Minibinder replacements against a Brevibacterium excisionase-family protein

The target is a DNA binding domain-containing protein of the excisionase family, from Brevibacterium.

Target sequence: MPNTKNSTLTEFPTQTIATAAKTTGLSEITIRRHIANGDLPAYKIGRRVRIADSDLLALYTPIPAYGG

Starting binder sequence: SNYISEERLRNLLKLMVRVLAARVPGDPEAMRLLARGMESDSPLEIARIIHKVLKRHPELLHKVREQARVLASYSNVSPEVREVLEKIANGQ

Here is the predicted structure of the unmutated complex.
Amino acid sequence: MPNTKNSTLTEFPTQTIATAAKTTGLSEITIRRHIANGDLPAYKIGRRVRIADSDLLALYTPIPAYGG
Amino acid sequence: SNYISEERLRNLLKLMVRVLAARVPGDPEAMRLLARGMESDSPLEIARIIHKVLKRHPELLHKVREQARVLASYSNVSPEVREVLEKIANGQ
Repeated sequence: MPNTKNSTLTEFPTQTIATAAKTTGLSEITIRRHIANGDLPAYKIGRRVRIADSDLLALYTPIPAYGG
Repeated sequence: SNYISEERLRNLLKLMVRVLAARVPGDPEAMRLLARGMESDSPLEIARIIHKVLKRHPELLHKVREQARVLASYSNVSPEVREVLEKIANGQ
């Protein structure tokens, strides 16, 4: 059964830490650090950590020009 | 930095394609366009596909517009690709 009812379609997390690192140009250590810090949602599916494409894309957010 | 490799630009554009594809399964035309985007090696073609799908589904713009703005800010992105990315970022 999918997650609670949302207005958006369900997105399955298909990225691994390795593919996420390759896509973003970040190291695997950095990806794991973002997961640990809560900046990057991650899911355990089977024995593997998986990352949703939309959450990975959201790491590329413009840096605020002001302290915010 | 101010520079992005073409490989990384393609990979991030294809990530946008995947994000959109998960959200338009009821539109076969959008799905066909996005499938072509996943197979393309051209950042310009991929960006144009993304823009075209977003015109069909403007409610999805928020999923990618900030990242399009970031990609448009790299100094070595071609003028043609930048123009498309700016249209996406500006909702045009």

All structures and binding effects here are computed rather than measured, and may be mistaken.

1. Q: The starting binder is the current lead. Its Glu7 grazes target Lys22, and its Leu15 rests against target Thr23, Asp53, Leu56 and Leu57. Is a candidate with lysine in place of Glu7 and phenylalanine in place of Leu15, both in helix 1, predicted to bind more strongly? A: No, far more weakly, and both are dropped. No reliable binding arrangement emerges. The ring may crowd its site, or the lysine may repel target Lys22.

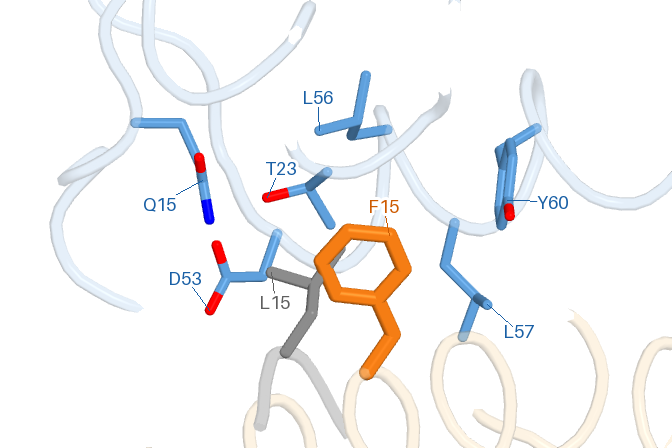
Phenylalanine (orange) in place of Leu15 (gray), with target Thr23, Asp53, Leu56 and Leu57 (blue). In every panel, a dashed line is a polar contact in that particular model; the text counts only contacts that most of the models share.

2. Q: Binder Arg18, in helix 1, hydrogen-bonds to target Thr14 and lies against target Asp53, forming a salt bridge. Is predicted binding better with histidine in place of Arg18? A: No, much worse, so arginine stays. The binder cannot be placed with confidence. Histidine, shorter and mostly uncharged, probably cannot maintain both links.

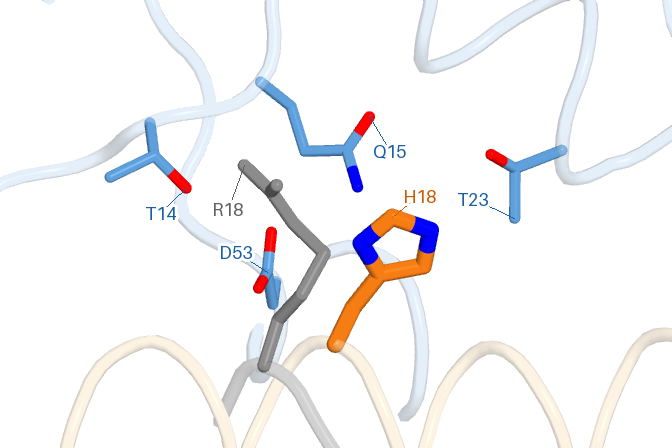
Histidine in place of Arg18, with target Thr14 and Asp53.

3. Q: Binder Arg18 holds target Thr14 and Asp53, while binder Glu66, in helix 4, brushes target Tyr60 and Thr61. Is phenylalanine in place of Arg18, with glutamine in place of Glu66, a good idea? A: No, predicted binding drops sharply, and neither is kept. The complex becomes uncertain. Losing the salt bridge is a plausible cause, though glutamine may contribute.

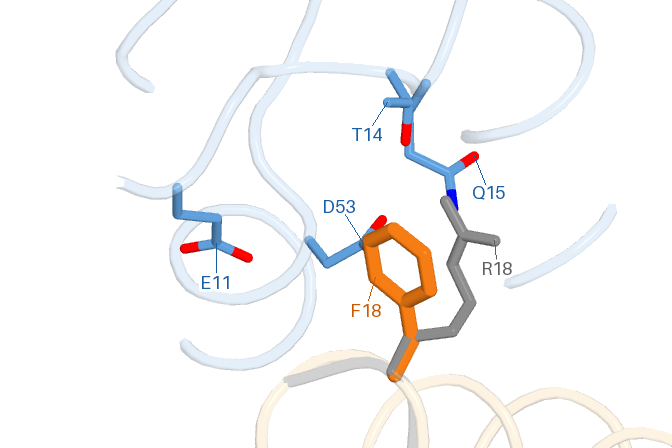
Phenylalanine in place of Arg18, overlaid on the earlier pose, with target Thr14 and Asp53.

4. Q: Can leucine in place of Arg18, the binder's link to target Thr14 and Asp53, be regarded as beneficial? A: No, it is predicted to be highly detrimental and is discarded. No dependable pose results, presumably because leucine's side chain offers neither charge nor hydrogen bonds.

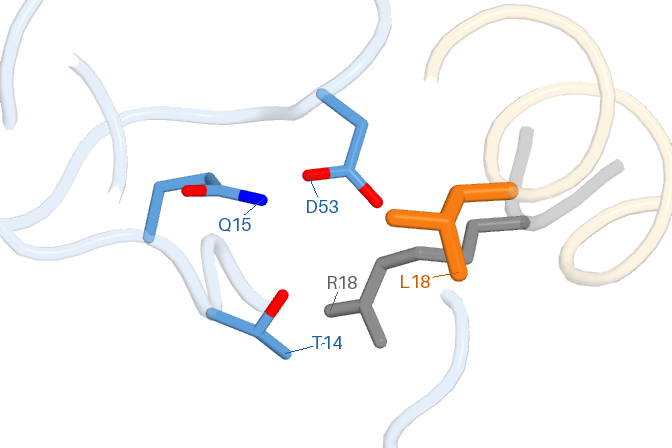
Leucine in place of Arg18, with target Thr14 and Asp53.

5. Q: Binder Gln67, in helix 4, sits against target Leu57 and Tyr60. What is the expected outcome of proline in place of Gln67? A: Binding is likely improved, and this candidate becomes the current lead. Proline touches the same two residues, so the contacts do not explain the gain. Its rigid, nonpolar ring may suit this hydrophobic patch, although proline often disrupts helices.

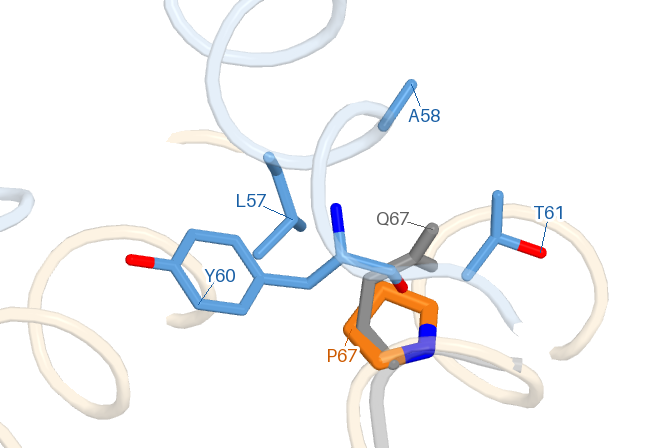
Proline in place of Gln67, with target Leu57 and Tyr60.

6. Q: Binder Lys63, in helix 4, scarcely reaches target Leu57. Would phenylalanine in place of Lys63 be preferred? A: No, predicted binding is about the same, and lysine stays. The ring settles against target Ser54, a small polar residue that probably offers it little.

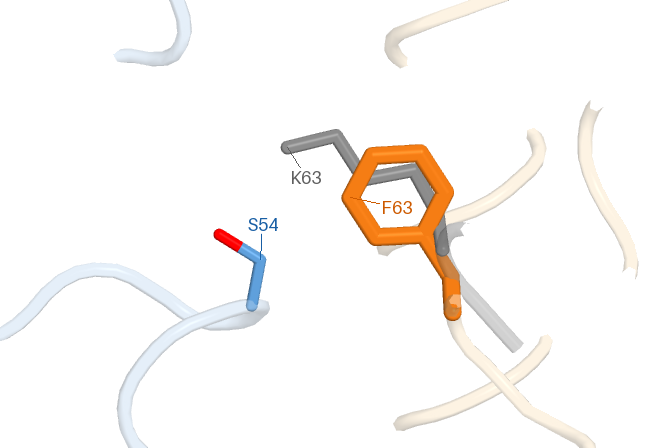
Phenylalanine in place of Lys63, with target Ser54.

7. Q: In the current lead, loop residue Pro25 makes no consistent target contact. Is a candidate with threonine in place of Pro25 a stronger binder? A: No, it is predicted to be weaker and is set aside. Threonine also lacks a regular partner, leaving the loss unexplained by contacts. Proline may help hold the loop's shape.

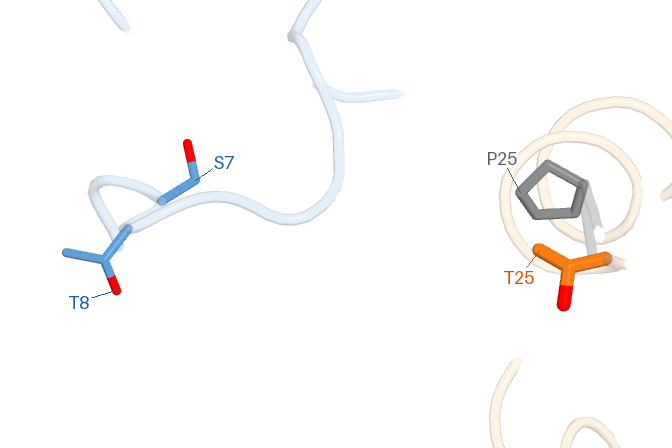
Threonine in place of Pro25, with target Ser7 and Thr8.

8. Q: With Pro67 present, binder Arg18 still engages target Thr14 and Asp53. Is binding now better with histidine in place of Arg18? A: No, it is again predicted to be far worse, so arginine remains. The pose is unreliable, suggesting that Pro67 cannot compensate for arginine's polar links.

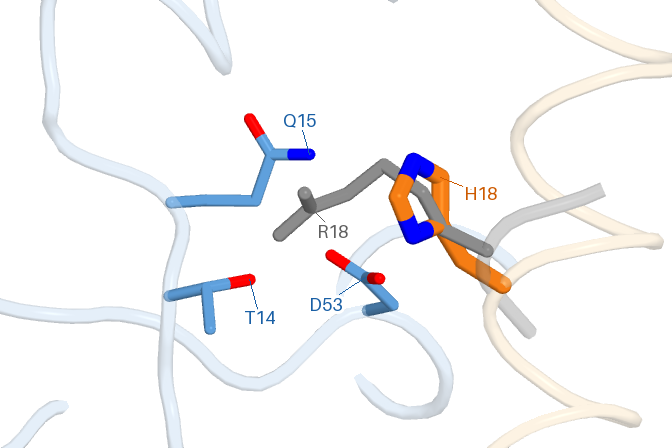
Histidine in place of Arg18, with target Thr14, Gln15 and Asp53.

9. Q: Binder Arg18 pairs with target Thr14 and Asp53, and binder Ala22, one turn along, skims target Thr8 and Glu11. Is leucine in place of Arg18, with asparagine in place of Ala22, a good idea? A: No, predicted binding falls steeply, and both are dropped. No convincing complex appears. Leucine alone is already damaging in candidate 4, so asparagine's effect is unclear.

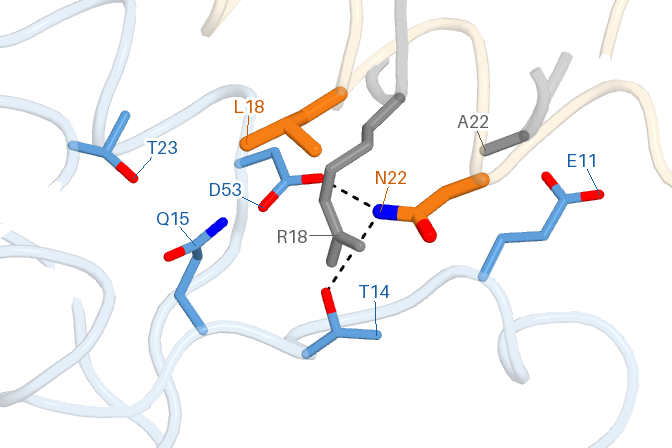
Leucine in place of Arg18 and asparagine in place of Ala22, with target Glu11, Thr14 and Asp53.

10. Q: In helix 1, binder Asn11 leans on target Thr23, and binder Arg23 forms a salt bridge with target Glu11. Can glycine in place of Asn11, with histidine in place of Arg23, be considered beneficial? A: No, the pair is predicted to be very detrimental and is rejected. The binder's placement becomes doubtful. Glycine removes a side chain and may loosen the helix, but either replacement could be responsible.

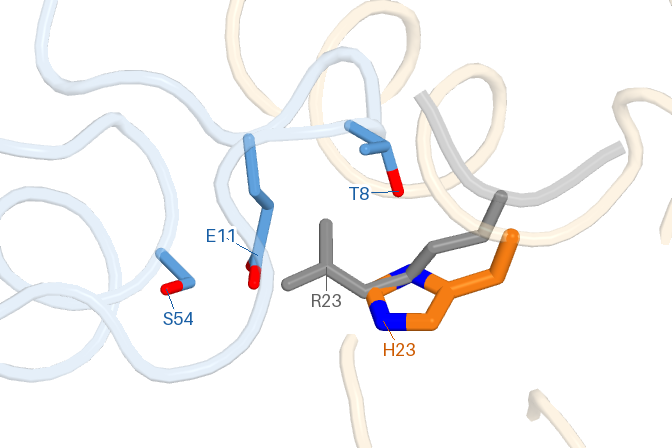
Histidine in place of Arg23, with target Thr8, Glu11 and Ser54.

11. Q: In helix 1, binder Arg8 lightly touches target Thr23 and Thr24, and binder Ala22 grazes target Thr8 and Glu11. What is expected from alanine in place of Arg8 with serine in place of Ala22? A: Binding is likely much impaired, and the current lead stands. Alanine has no lasting contact, while serine brushes target Thr10 and Glu11. These small shifts do not explain so large a loss.

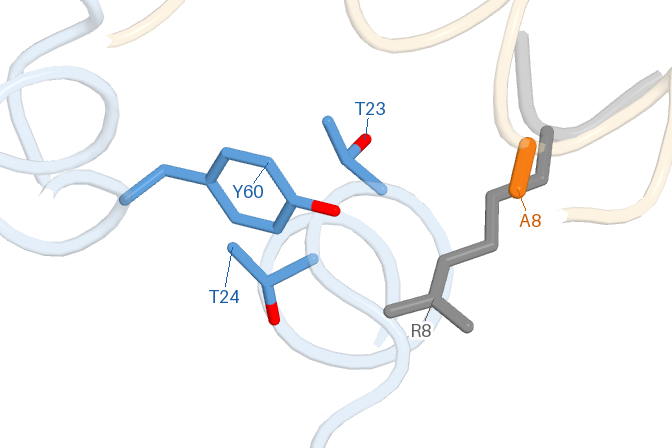
Alanine in place of Arg8, with target Thr23, Thr24 and Tyr60.

12. Q: Binder Arg8 skims target Thr23 and Thr24, and binder Glu66 now rests on target Thr61 and Pro62. Would tyrosine in place of Arg8, with tryptophan in place of Glu66, be preferred? A: Yes, this candidate is predicted to bind better and becomes the current lead. Tyrosine lies against target Gly25, and tryptophan against target Thr61 and Pro62. The rings may bury more surface, though neither can be credited separately.

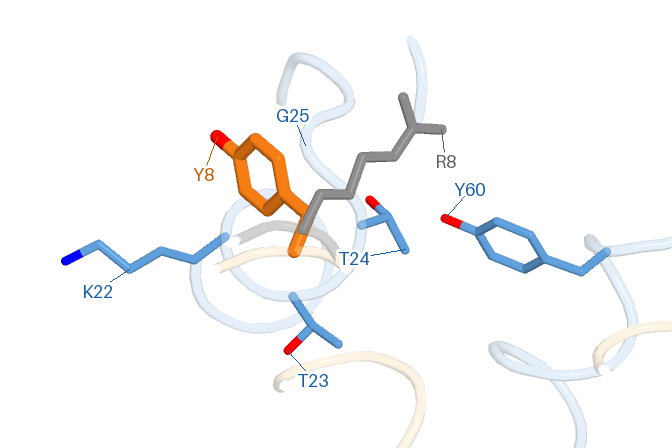
Tyrosine in place of Arg8, with target Thr23, Thr24 and Gly25.

13. Q: Binder Tyr8 contacts target Gly25. Is a candidate with threonine in place of Tyr8 a stronger binder? A: Yes, it is predicted to be stronger and takes over as the current lead. Threonine only brushes target Thr23, Thr24 and Gly25, but binder Leu12 gains contact with target Thr24. Binder Arg23 loses a hydrogen bond to target Ser54. Helix 1 may seat better, though smallness alone may not suffice, given the alanine in candidate 11.

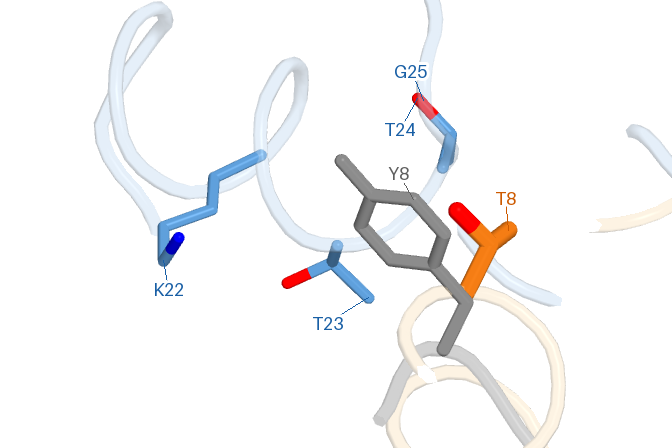
Threonine in place of Tyr8, with target Thr23, Thr24 and Gly25.

14. Q: Binder Arg23 makes a salt bridge with target Glu11. Is predicted binding better with glutamate in place of Arg23? A: No, about the same, so arginine stays. Glutamate puts a like charge near target Glu11 without evident cost, suggesting the bridge is dispensable.

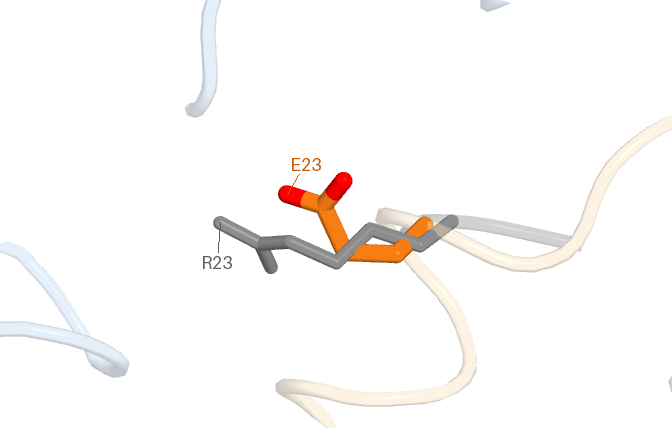
Glutamate in place of Arg23, with the earlier binder overlaid on the new pose.

15. Q: In helix 4, binder Pro67 meets target Leu57 and Tyr60, while binder Arg69 has no regular target partner. Is glutamate in place of Pro67, with methionine in place of Arg69, a good idea? A: No, predicted binding drops, and neither is kept. Glutamate retains both contacts and hydrogen-bonds to target Thr61, while methionine grazes target Pro62. However, binder Val19 loses contact with target Leu57, which may outweigh those additions.

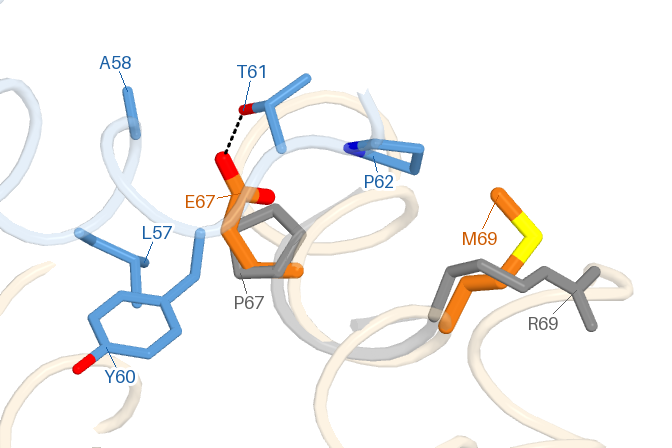
Glutamate in place of Pro67 and methionine in place of Arg69, with target Leu57, Tyr60, Thr61 and Pro62.

16. Q: Binder Leu15 nestles among target Thr23, Asp53, Leu56 and Leu57, and binder Pro67 touches target Leu57 and Tyr60. Can histidine in place of Leu15, with leucine in place of Pro67, be regarded as beneficial? A: No, the pair is predicted to be severely detrimental and is discarded. No trustworthy pose emerges. Polar histidine may suit the largely hydrophobic site poorly, and losing proline may also matter.

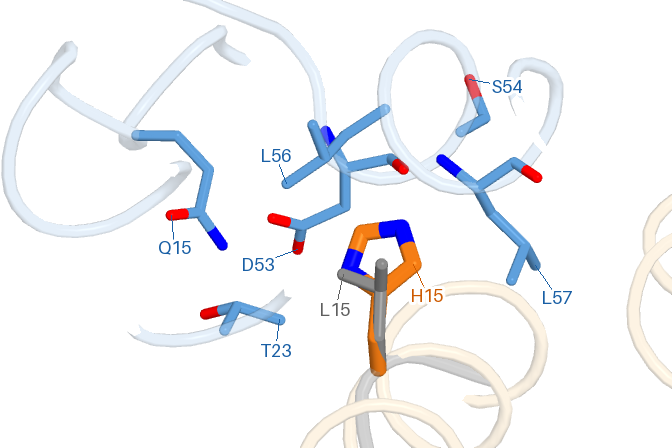
Histidine in place of Leu15, overlaid on the earlier pose, with target Thr23, Asp53, Leu56 and Leu57.

17. Q: Binder Pro67 rests on target Leu57 and Tyr60, and the binder's loop residue Tyr74 just reaches target Tyr60. What is expected from asparagine in place of Pro67 with phenylalanine in place of Tyr74? A: Binding is likely greatly impaired, so the current lead stays. Asparagine touches target Leu57 and hydrogen-bonds to the target backbone at Leu57 and Tyr60, while phenylalanine makes no consistent contact. The new bonds may not repay the lost packing against target Tyr60, but neither replacement is isolated.

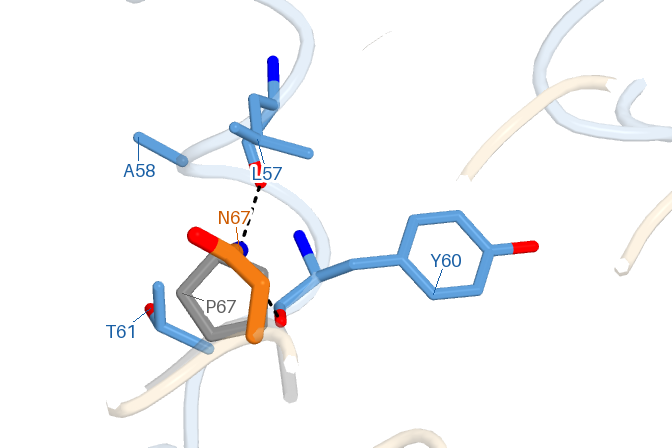
Asparagine in place of Pro67, with target Leu57 and Tyr60.

18. Q: Binder Leu15 fits against target Thr23, Asp53, Leu56 and Leu57. Would methionine in place of Leu15 be preferred? A: No, the current lead is predicted to bind far better and is retained. Methionine touches the same residues, but binder Arg18 loses its hydrogen bond to target Thr14 and its packing against target Asp53. Leucine's branched shape may help keep that neighbour in position.

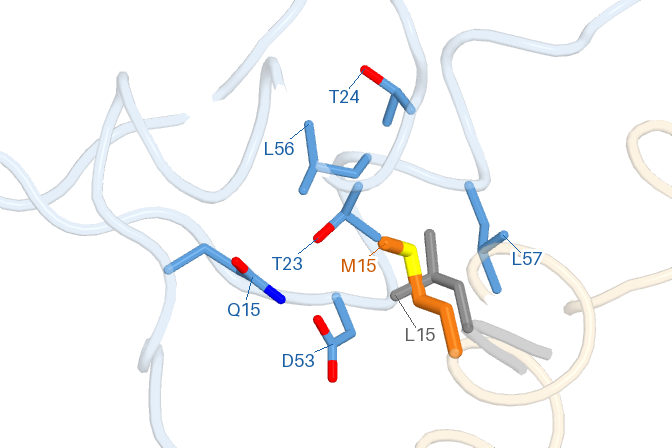
Methionine in place of Leu15, with target Thr23, Asp53, Leu56 and Leu57.

The best design overall is candidate 13, carrying threonine in place of Arg8, tryptophan in place of Glu66 and proline in place of Gln67. It is predicted to bind far better than the starting binder, with a confidently modelled interface.

Final binder sequence: SNYISEETLRNLLKLMVRVLAARVPGDPEAMRLLARGMESDSPLEIARIIHKVLKRHPELLHKVRWPARVLASYSNVSPEVREVLEKIANGQ

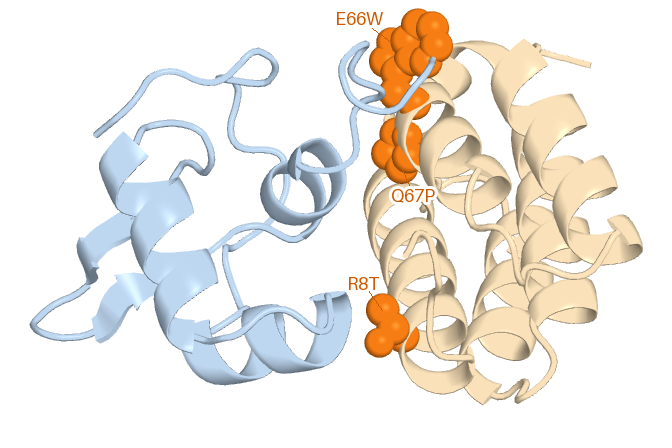
The final complex, with the target pale blue, the binder pale orange and the replaced side chains as orange spheres.

The predictions favor a binder whose helix 1 keeps Leu15 against target Thr23, Asp53, Leu56 and Leu57, and the long, positive Arg18 against target Thr14 and Asp53. Binder Leu12, Met16 and Val19 add nonpolar packing, and threonine is preferred to tyrosine at binder position 8. In helix 4, they favor Pro67 against target Leu57 and Tyr60, with binder Trp66 and Val70 covering target Thr61 and Pro62, although tryptophan's separate benefit is unknown.

Binder positions 23 and 63 appear more tolerant. The predictions argue against removing Arg18, swapping Leu15 even for methionine, or giving up Pro25 or Pro67, and they suggest that an added hydrogen bond may not make up for lost packing.